Mutations in a minibinder against a bacterial SufE family protein

The target was a bacterial protein of the SufE family, whose members typically relay sulfur for iron–sulfur cluster assembly. The binder was a helical miniprotein of 66 residues.

Target sequence: MTWTFDYVPRVPPTLARYIARFQAADRDTRLESLLDLSRRLPPLPESFAAEAEREAHRVAECQTPVFLWAAREGGVVRLAADVPRESPTVRGFVALLVTTLDGATPAEIAAVPDDLLHELRLDDALGMLRTQGLSAIVRRIKRIANSA

Starting binder: DRERERRLEEAAVERQARRLGKEDDPEFVFALSDALLIFFLRNPGGDPDLDTFERIAERVLERFRR

Folding the sequences together gives this model.
Amino acid sequence: MTWTFDYVPRVPPTLARYIARFQAADRDTRLESLLDLSRRLPPLPESFAAEAEREAHRVAECQTPVFLWAAREGGVVRLAADVPRESPTVRGFVALLVTTLDGATPAEIAAVPDDLLHELRLDDALGMLRTQGLSAIVRRIKRIANSA
Amino acid sequence: DRERERRLEEAAVERQARRLGKEDDPEFVFALSDALLIFFLRNPGGDPDLDTFERIAERVLERFRR
């Protein structure tokens, strides 16, 4: 049995599972999951922490100081990020992105919806301003993944 | 109602940021907004008084003054 007539690039399976879980959950459960994720953001490698050009990695669209390292490496995209612990909703969403998209192919990242926050049903829970900043992070990752 | 809680959060953020001279500090504003979101998540249907909002805002401010 093969799927040879209609291949459509897909998001990484781990991200697809989060989307399904968040869509099935109520608002409070989604927020609790986000807070739990905030504790699982991988620590920034020491080499990135000492980088002199740290400010160049700031996502200017975010009011929270989000710093994002993204690069294509060996056919995949590598991601790392730093977000203040005082912003656990932002930190949780960034942790979701890093853990599900680090090591993904550009095609898998291209398949990530531009409106991912809506697909996770986080737009009504977090409000417009947080949603706008977080969507900019998604767009930035997709832009880097698909650059030459 | 979660909509009522959201309106209370927005009003409290504006009031406390102004009181503390932090209305032009977006990192503080969002940290306070997150702290209030967490408070309402853990206290559903709560009707906190002004002192509660002030205590939460002071706690957030302390974390910013390391």

The target site combined a helical stretch bearing Arg27, Asp28, Leu31, Glu32 and Leu35, loops at Gln63–Pro65 and Pro84–Ser87, and further helical residues including Pro88, Thr89, Asp124, Leu129 and Arg130. The binder initially met it through its first two helices. All structures and effects on binding came from structure prediction and are presumably reasonable estimates, but none was measured. Each mutant was made from the running best, at first the starting binder, and compared with it; all mutations were in the binder.

1. Asp25Asn left predicted affinity about the same and was not kept. Neither side chain at this loop position made steady contact with the target, so the lost charge probably mattered little.

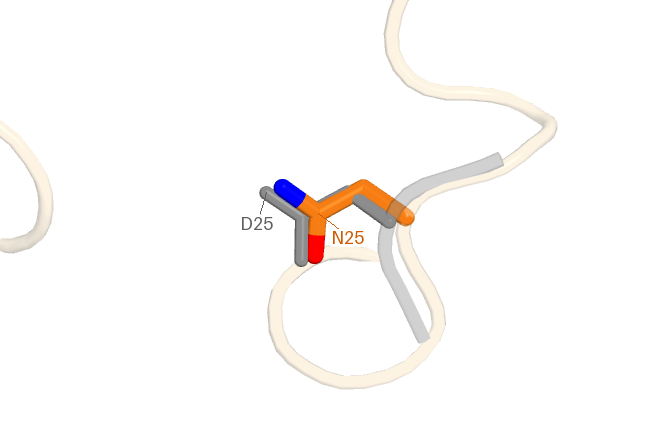
Asp25Asn, with no target residue near enough to draw; close-ups show old side chains in gray, new ones in orange and target residues in blue. Only one of the repeated predictions is pictured each time, with dashes for its possible hydrogen bonds; only those that persist from model to model count as bonds in the text.

2. With Asp34Leu, predicted affinity fell sharply, and the mutant could not be docked with confidence. Asp34, in helix 2, had rested against target Ser87, Pro88 and Thr89, hydrogen-bonded to the backbone and side chain of Thr89, and formed a salt bridge with target Arg130. Leucine can make none of these polar bonds, which likely explained the loss.

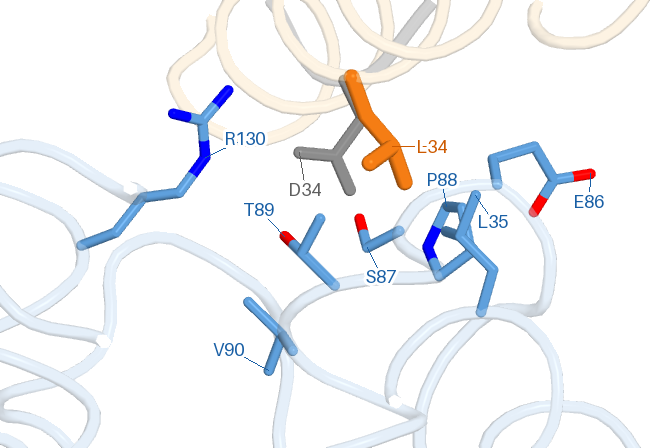
Asp34Leu, laid onto the earlier pose, near target Ser87, Pro88, Thr89 and Arg130.

3. Leu37Trp with Phe64Tyr also caused a large fall in predicted affinity. Leu37 in helix 2 had lain against target Leu31, whereas Phe64 in helix 3 had no steady contact. Tryptophan may have been too bulky, but with two changes and no reliable pose the cause remained open.

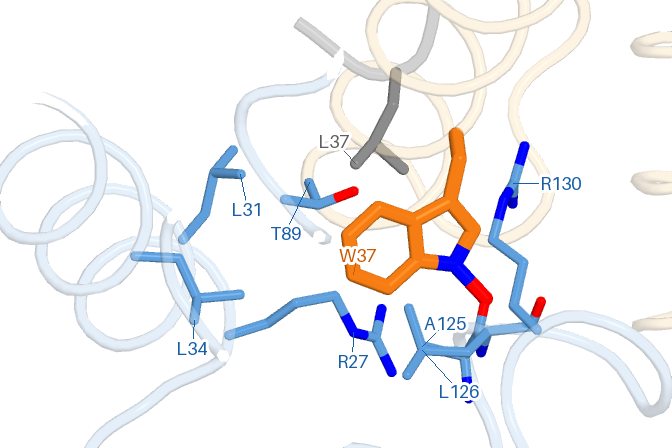
Leu37Trp near target Arg27, Leu31, Thr89 and Leu126.

4. Leu37Ile made no appreciable difference to predicted affinity and was set aside. Isoleucine, similar in size and hydrophobicity, preserved the contact with target Leu31. In helix 1, binder Glu9 gained a salt bridge to target Arg27 and binder Arg2 no longer lay near that like charge, without evident benefit.

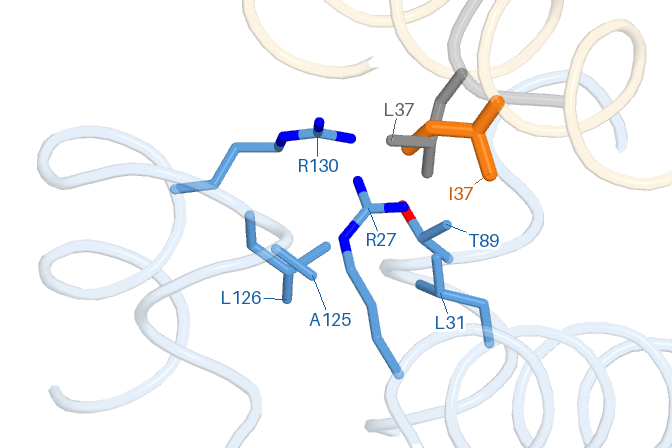
Leu37Ile near target Arg27, Leu31 and Leu126.

5. Predicted affinity dropped steeply with Phe30Tyr and Ile38Met, both in helix 2. Phe30 had covered target Gln63 and Leu129, and Ile38 had met target Leu35. The mutant had no dependable pose; either the added hydroxyl or the longer, more flexible methionine could have disturbed this packing.

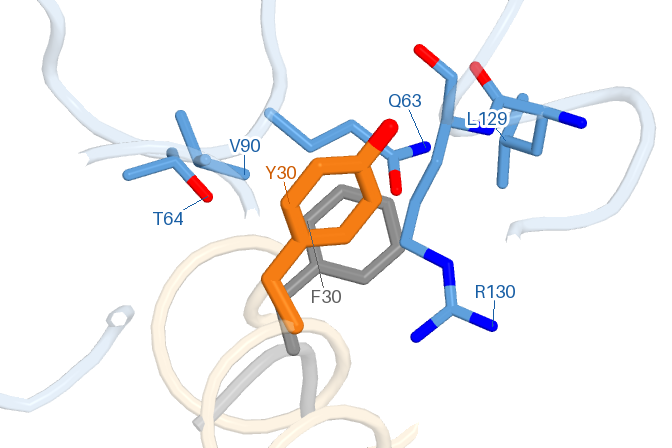
Phe30Tyr near target Gln63, Thr64, Leu129 and Arg130.

6. Phe30Ser with Arg63His held predicted affinity roughly level and was not retained. Ser30 exchanged the ring's packing for a hydrogen bond to target Thr64, while His63 in helix 3 settled against target Glu86, which arginine had only grazed. The new contacts may have offset the lost ones.

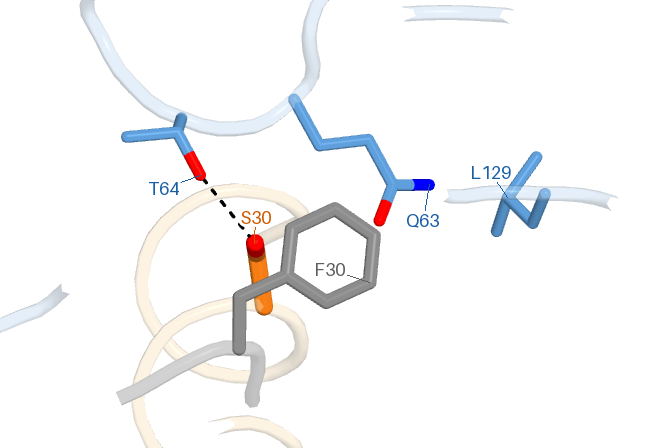
Phe30Ser near target Gln63, Thr64 and Leu129.

7. Arg2Ser with Leu37Ile raised predicted affinity, giving a new running best. Arg2 had bridged to target Asp28 but also pressed against the like-charged target Arg27; serine only brushed them. Ile37 still met target Leu31. Binder Arg6 and Glu9 gained packing and a salt bridge, respectively, with Arg27, although binder Glu5 approached the like-charged Asp28. Since Leu37Ile alone had been neutral, the gain pointed to Arg2Ser or the combination, perhaps because helix 1 sat more comfortably.

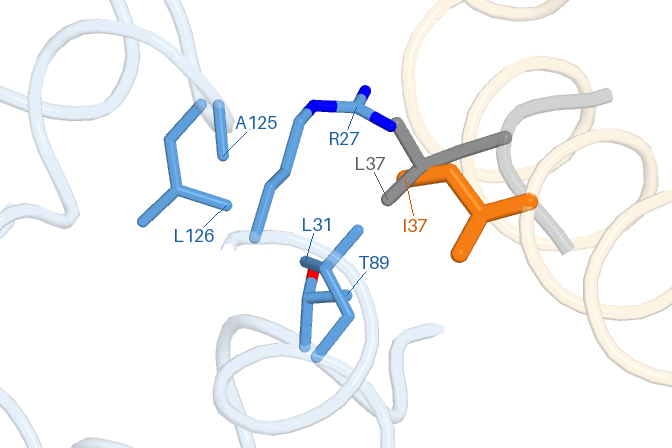
Leu37Ile near target Arg27, Leu31 and Leu126.

8. Arg63Lys had little effect on predicted affinity and was not adopted. Both side chains were positive, and both made only marginal contact with target Glu86.

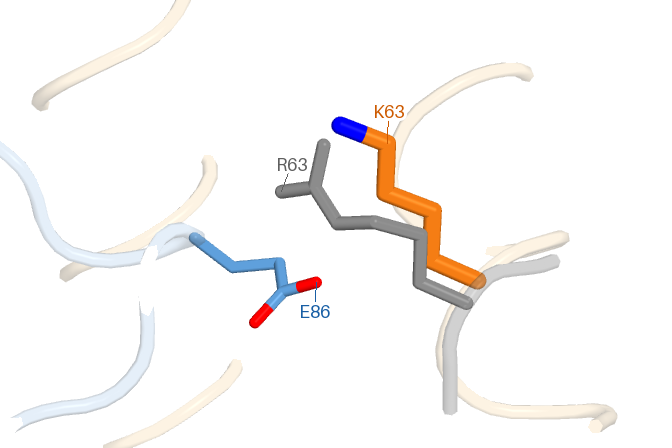
Arg63Lys beside target Glu86.

9. Predicted affinity rose with Glu27His, which was carried forward. Glu27 in helix 2 had merely skimmed target Gln63 and Pro65. Histidine packed against target Pro65 and Pro84 and hydrogen-bonded to Ser87, although binder Arg6 lost its packing on target Arg27. A flat ring with polar nitrogens seemed well suited to these proline-bearing loops.

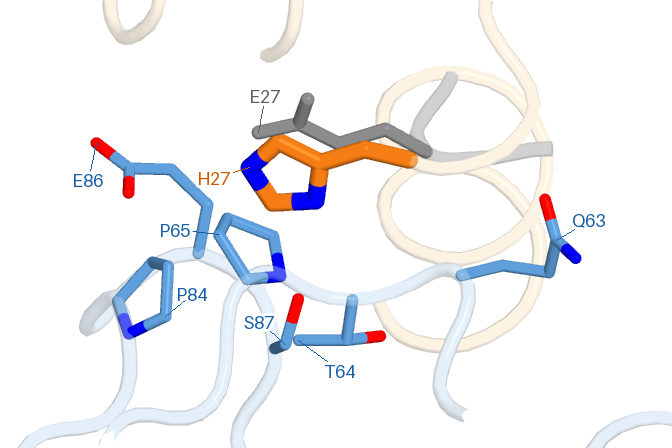
Glu27His among target Gln63, Pro65, Pro84 and Ser87.

10. His27Asn lowered predicted affinity greatly. Asparagine made only glancing contacts with target Gln63, Thr64, Pro65 and Ser87, and a salt bridge gained between binder Arg42 and target Glu32 did not compensate. As with glutamate, polarity without a ring appeared insufficient here.

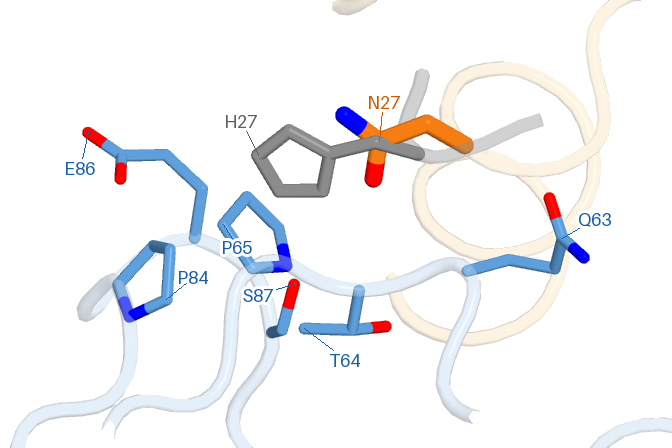
His27Asn among target Gln63, Pro65, Pro84 and Ser87.

11. Arg6Tyr with Asp34Glu produced a large fall in predicted affinity and left the binding pose uncertain. Arg6 had formed a salt bridge with target Asp124, which tyrosine cannot do. Glutamate kept the charge of Asp34, but its extra methylene may have misaligned the bonds to target Thr89 and Arg130. Either mutation could have been responsible.

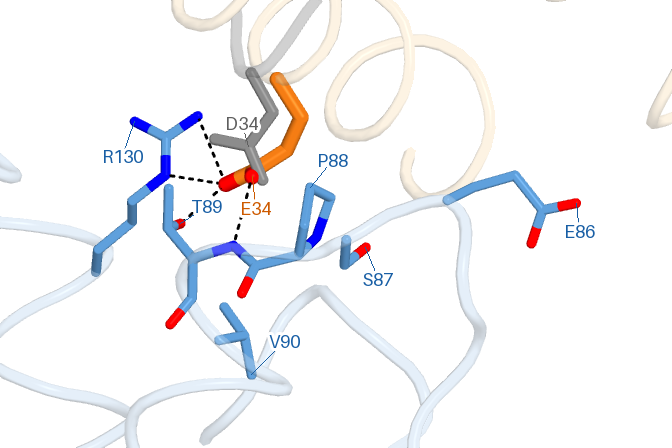
Asp34Glu near target Pro88, Thr89 and Arg130.

12. Predicted affinity likewise fell far with Ala31Ser and Leu41Ala, and no trustworthy pose emerged. In helix 2, Ala31 had sat against target Glu86, and Leu41 had spanned target Asp28, Leu31 and Glu32. Shortening the leucine plausibly removed substantial packing, though the serine may also have contributed.

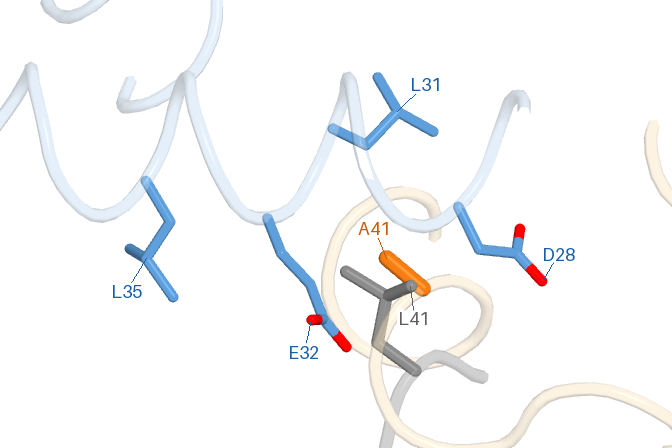
Leu41Ala near target Asp28, Leu31, Glu32 and Leu35.

13. Phe64Tyr, now tested alone, lowered predicted affinity. In the running best Phe64 packed against target Glu86, which tyrosine scarcely reached. Binder Arg63 also lost its packing on Glu86, and binder Leu41 its contact with target Leu31, suggesting that the hydroxyl shifted the binder's seating.

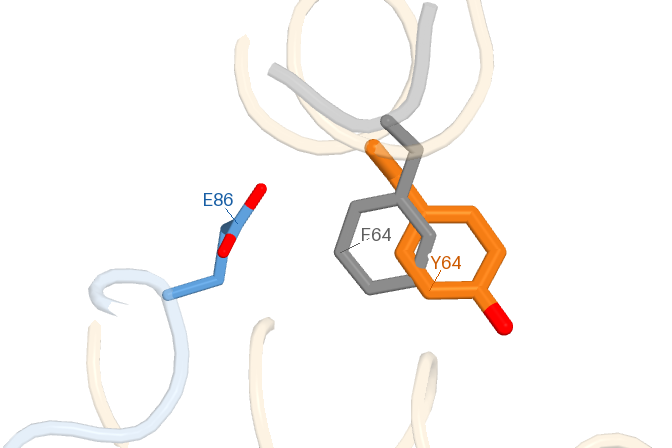
Phe64Tyr beside target Glu86.

14. Phe30Asn with Phe64Met brought a steep decline in predicted affinity. Of the target contacts of Phe30 (Gln63, Leu129 and Arg130), asparagine retained only the last. Met64 and binder Arg63 both lost target Glu86, though binder Arg42 gained a salt bridge to target Glu32. Because Ser30 had been tolerated in another pairing, the loss could not simply be assigned to position 30.

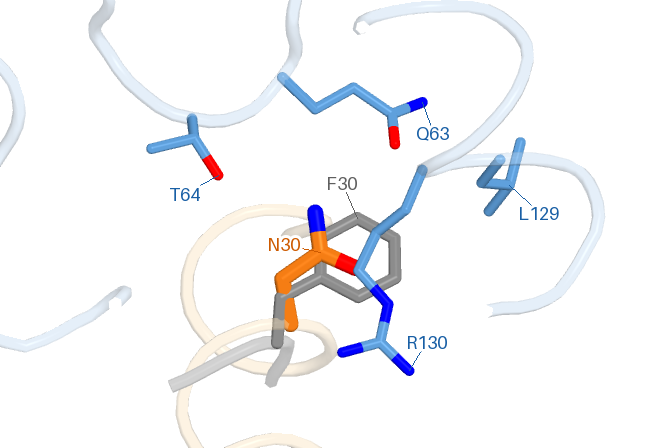
Phe30Asn near target Gln63, Leu129 and Arg130.

15. Glu5Arg with Asp51Ser increased predicted affinity, and both entered the running best. Glu5 in helix 1 had no steady contact by this stage, whereas arginine formed a salt bridge with target Asp28, despite lying near target Arg27. Position 51 in helix 3 stayed clear of the target. The salt bridge was the likelier explanation, but neither mutation was tested alone.

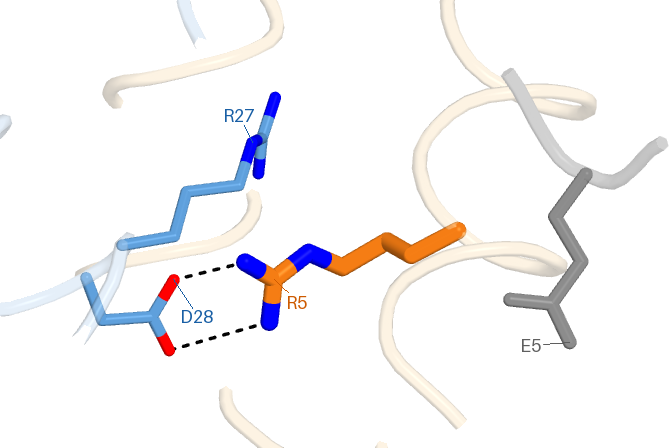
Glu5Arg, with the old binder laid onto the new pose, near target Arg27 and Asp28.

16. Ala31Arg sent predicted affinity sharply down. Arginine still lay against target Glu86 but formed no salt bridge, and binder Arg63 and Phe64 both lost their packing there. The long side chain probably crowded helix 3 away from the loop.

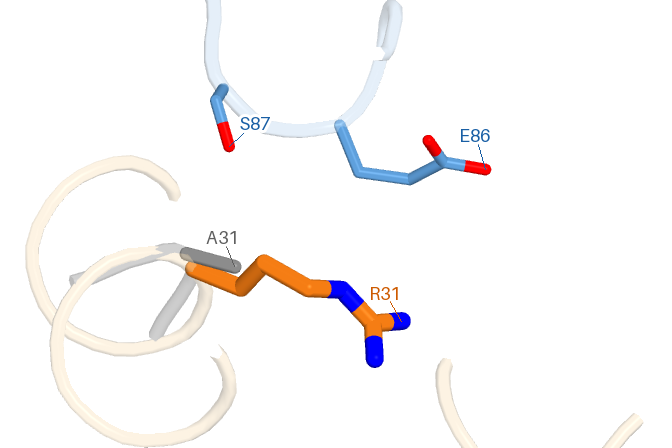
Ala31Arg beside target Glu86 and Ser87.

17. A rise in predicted affinity followed Pro26Met, which became part of the running best. Proline, at the start of helix 2, had touched only target Gln63; methionine also reached target Leu129. The added hydrophobic contact apparently outweighed a lost hydrogen bond from binder Arg6 to the backbone of target Asp124.

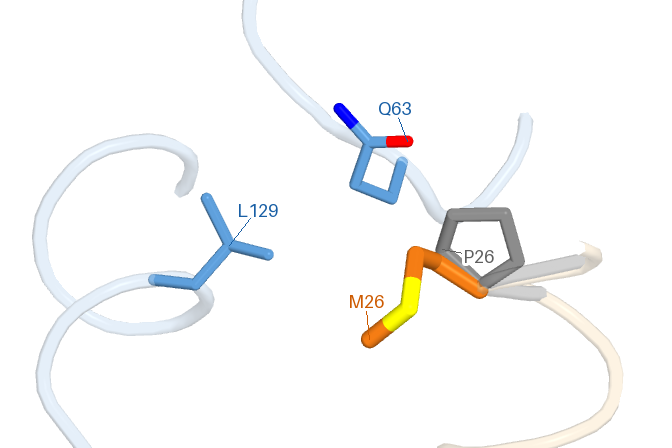
Pro26Met near target Gln63 and Leu129.

18. Glu9Val left predicted affinity essentially unchanged and was not kept. The salt bridge to target Arg27 disappeared, as did the packing of binder Ile37 on target Leu31. The contacts did not explain why these losses cost so little.

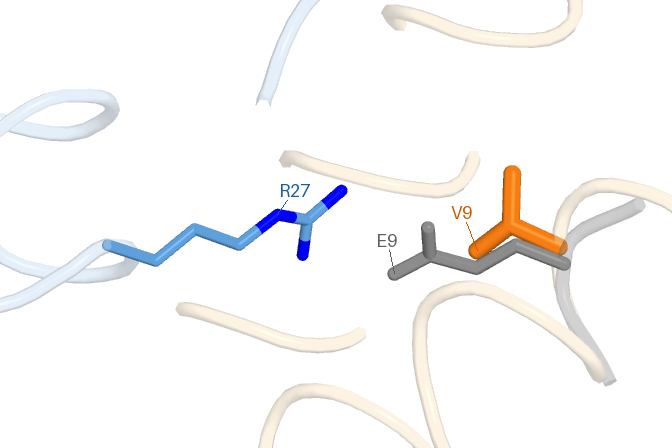
Glu9Val beside target Arg27.

19. With Ser33Gln, predicted affinity stayed about level, and the running best stood. In helix 2, glutamine hydrogen-bonded to target Arg130, which serine had only brushed, but binder Met26 lost target Leu129. The two effects may have cancelled.

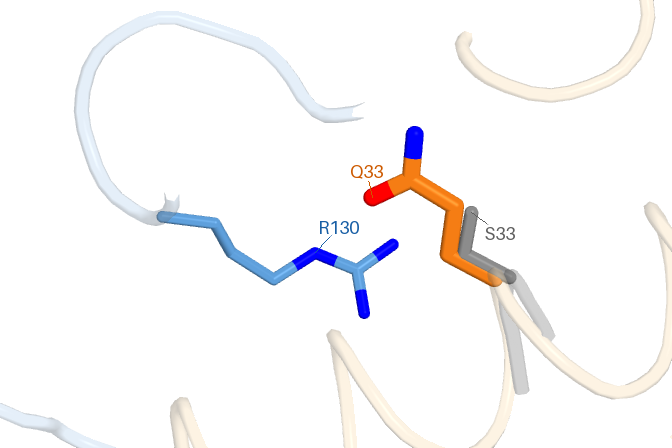
Ser33Gln beside target Arg130.

The best design overall was mutant 17, carrying Arg2Ser, Glu5Arg, Pro26Met, Glu27His, Leu37Ile and Asp51Ser. Its predicted affinity was far above that of the starting binder, and its interface was modelled with confidence.

Final binder: DSERRRRLEEAAVERQARRLGKEDDMHFVFALSDALIIFFLRNPGGDPDLSTFERIAERVLERFRR

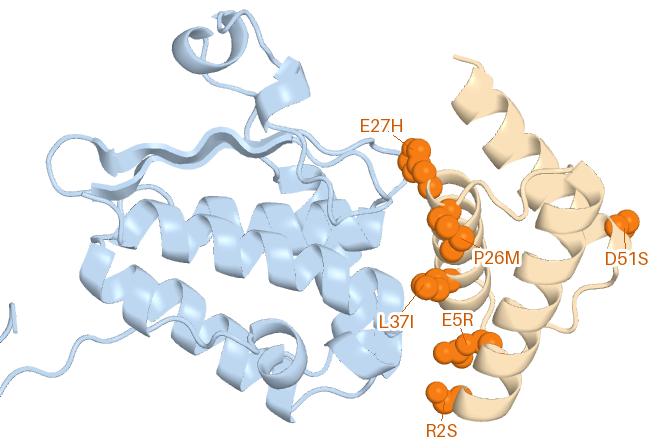
The final complex, with the target in pale blue, the binder in pale orange and side chains that differ from the start as orange spheres.

The predictions favored an interface carried by binder helix 2, with aspartate at 34 bonding to target Thr89 and Arg130, histidine at 27 against target Pro65 and Pro84, and methionine at 26 reaching target Leu129. Phe30 covered the same leucine, though the ring was not indispensable. Aliphatic side chains at binder positions 37, 38 and 41 lined the target helix from Asp28 to Leu35, with leucine or isoleucine acceptable at 37. Beside target Glu86, the predictions preferred a small alanine at 31 and phenylalanine at 64. In helix 1, they favored serine at 2 and arginine at 5, facing target Asp28, each introduced with a second mutation.

Binder positions 9, 25, 33 and 63 tolerated the substitutions tried. The clearest changes to avoid were leucine at 34, asparagine at 27, arginine at 31 and tyrosine at 64. Tryptophan at 37, alanine at 41 and glutamate at 34 were also suspect, but lowered predicted affinity only as members of pairs that were never separated.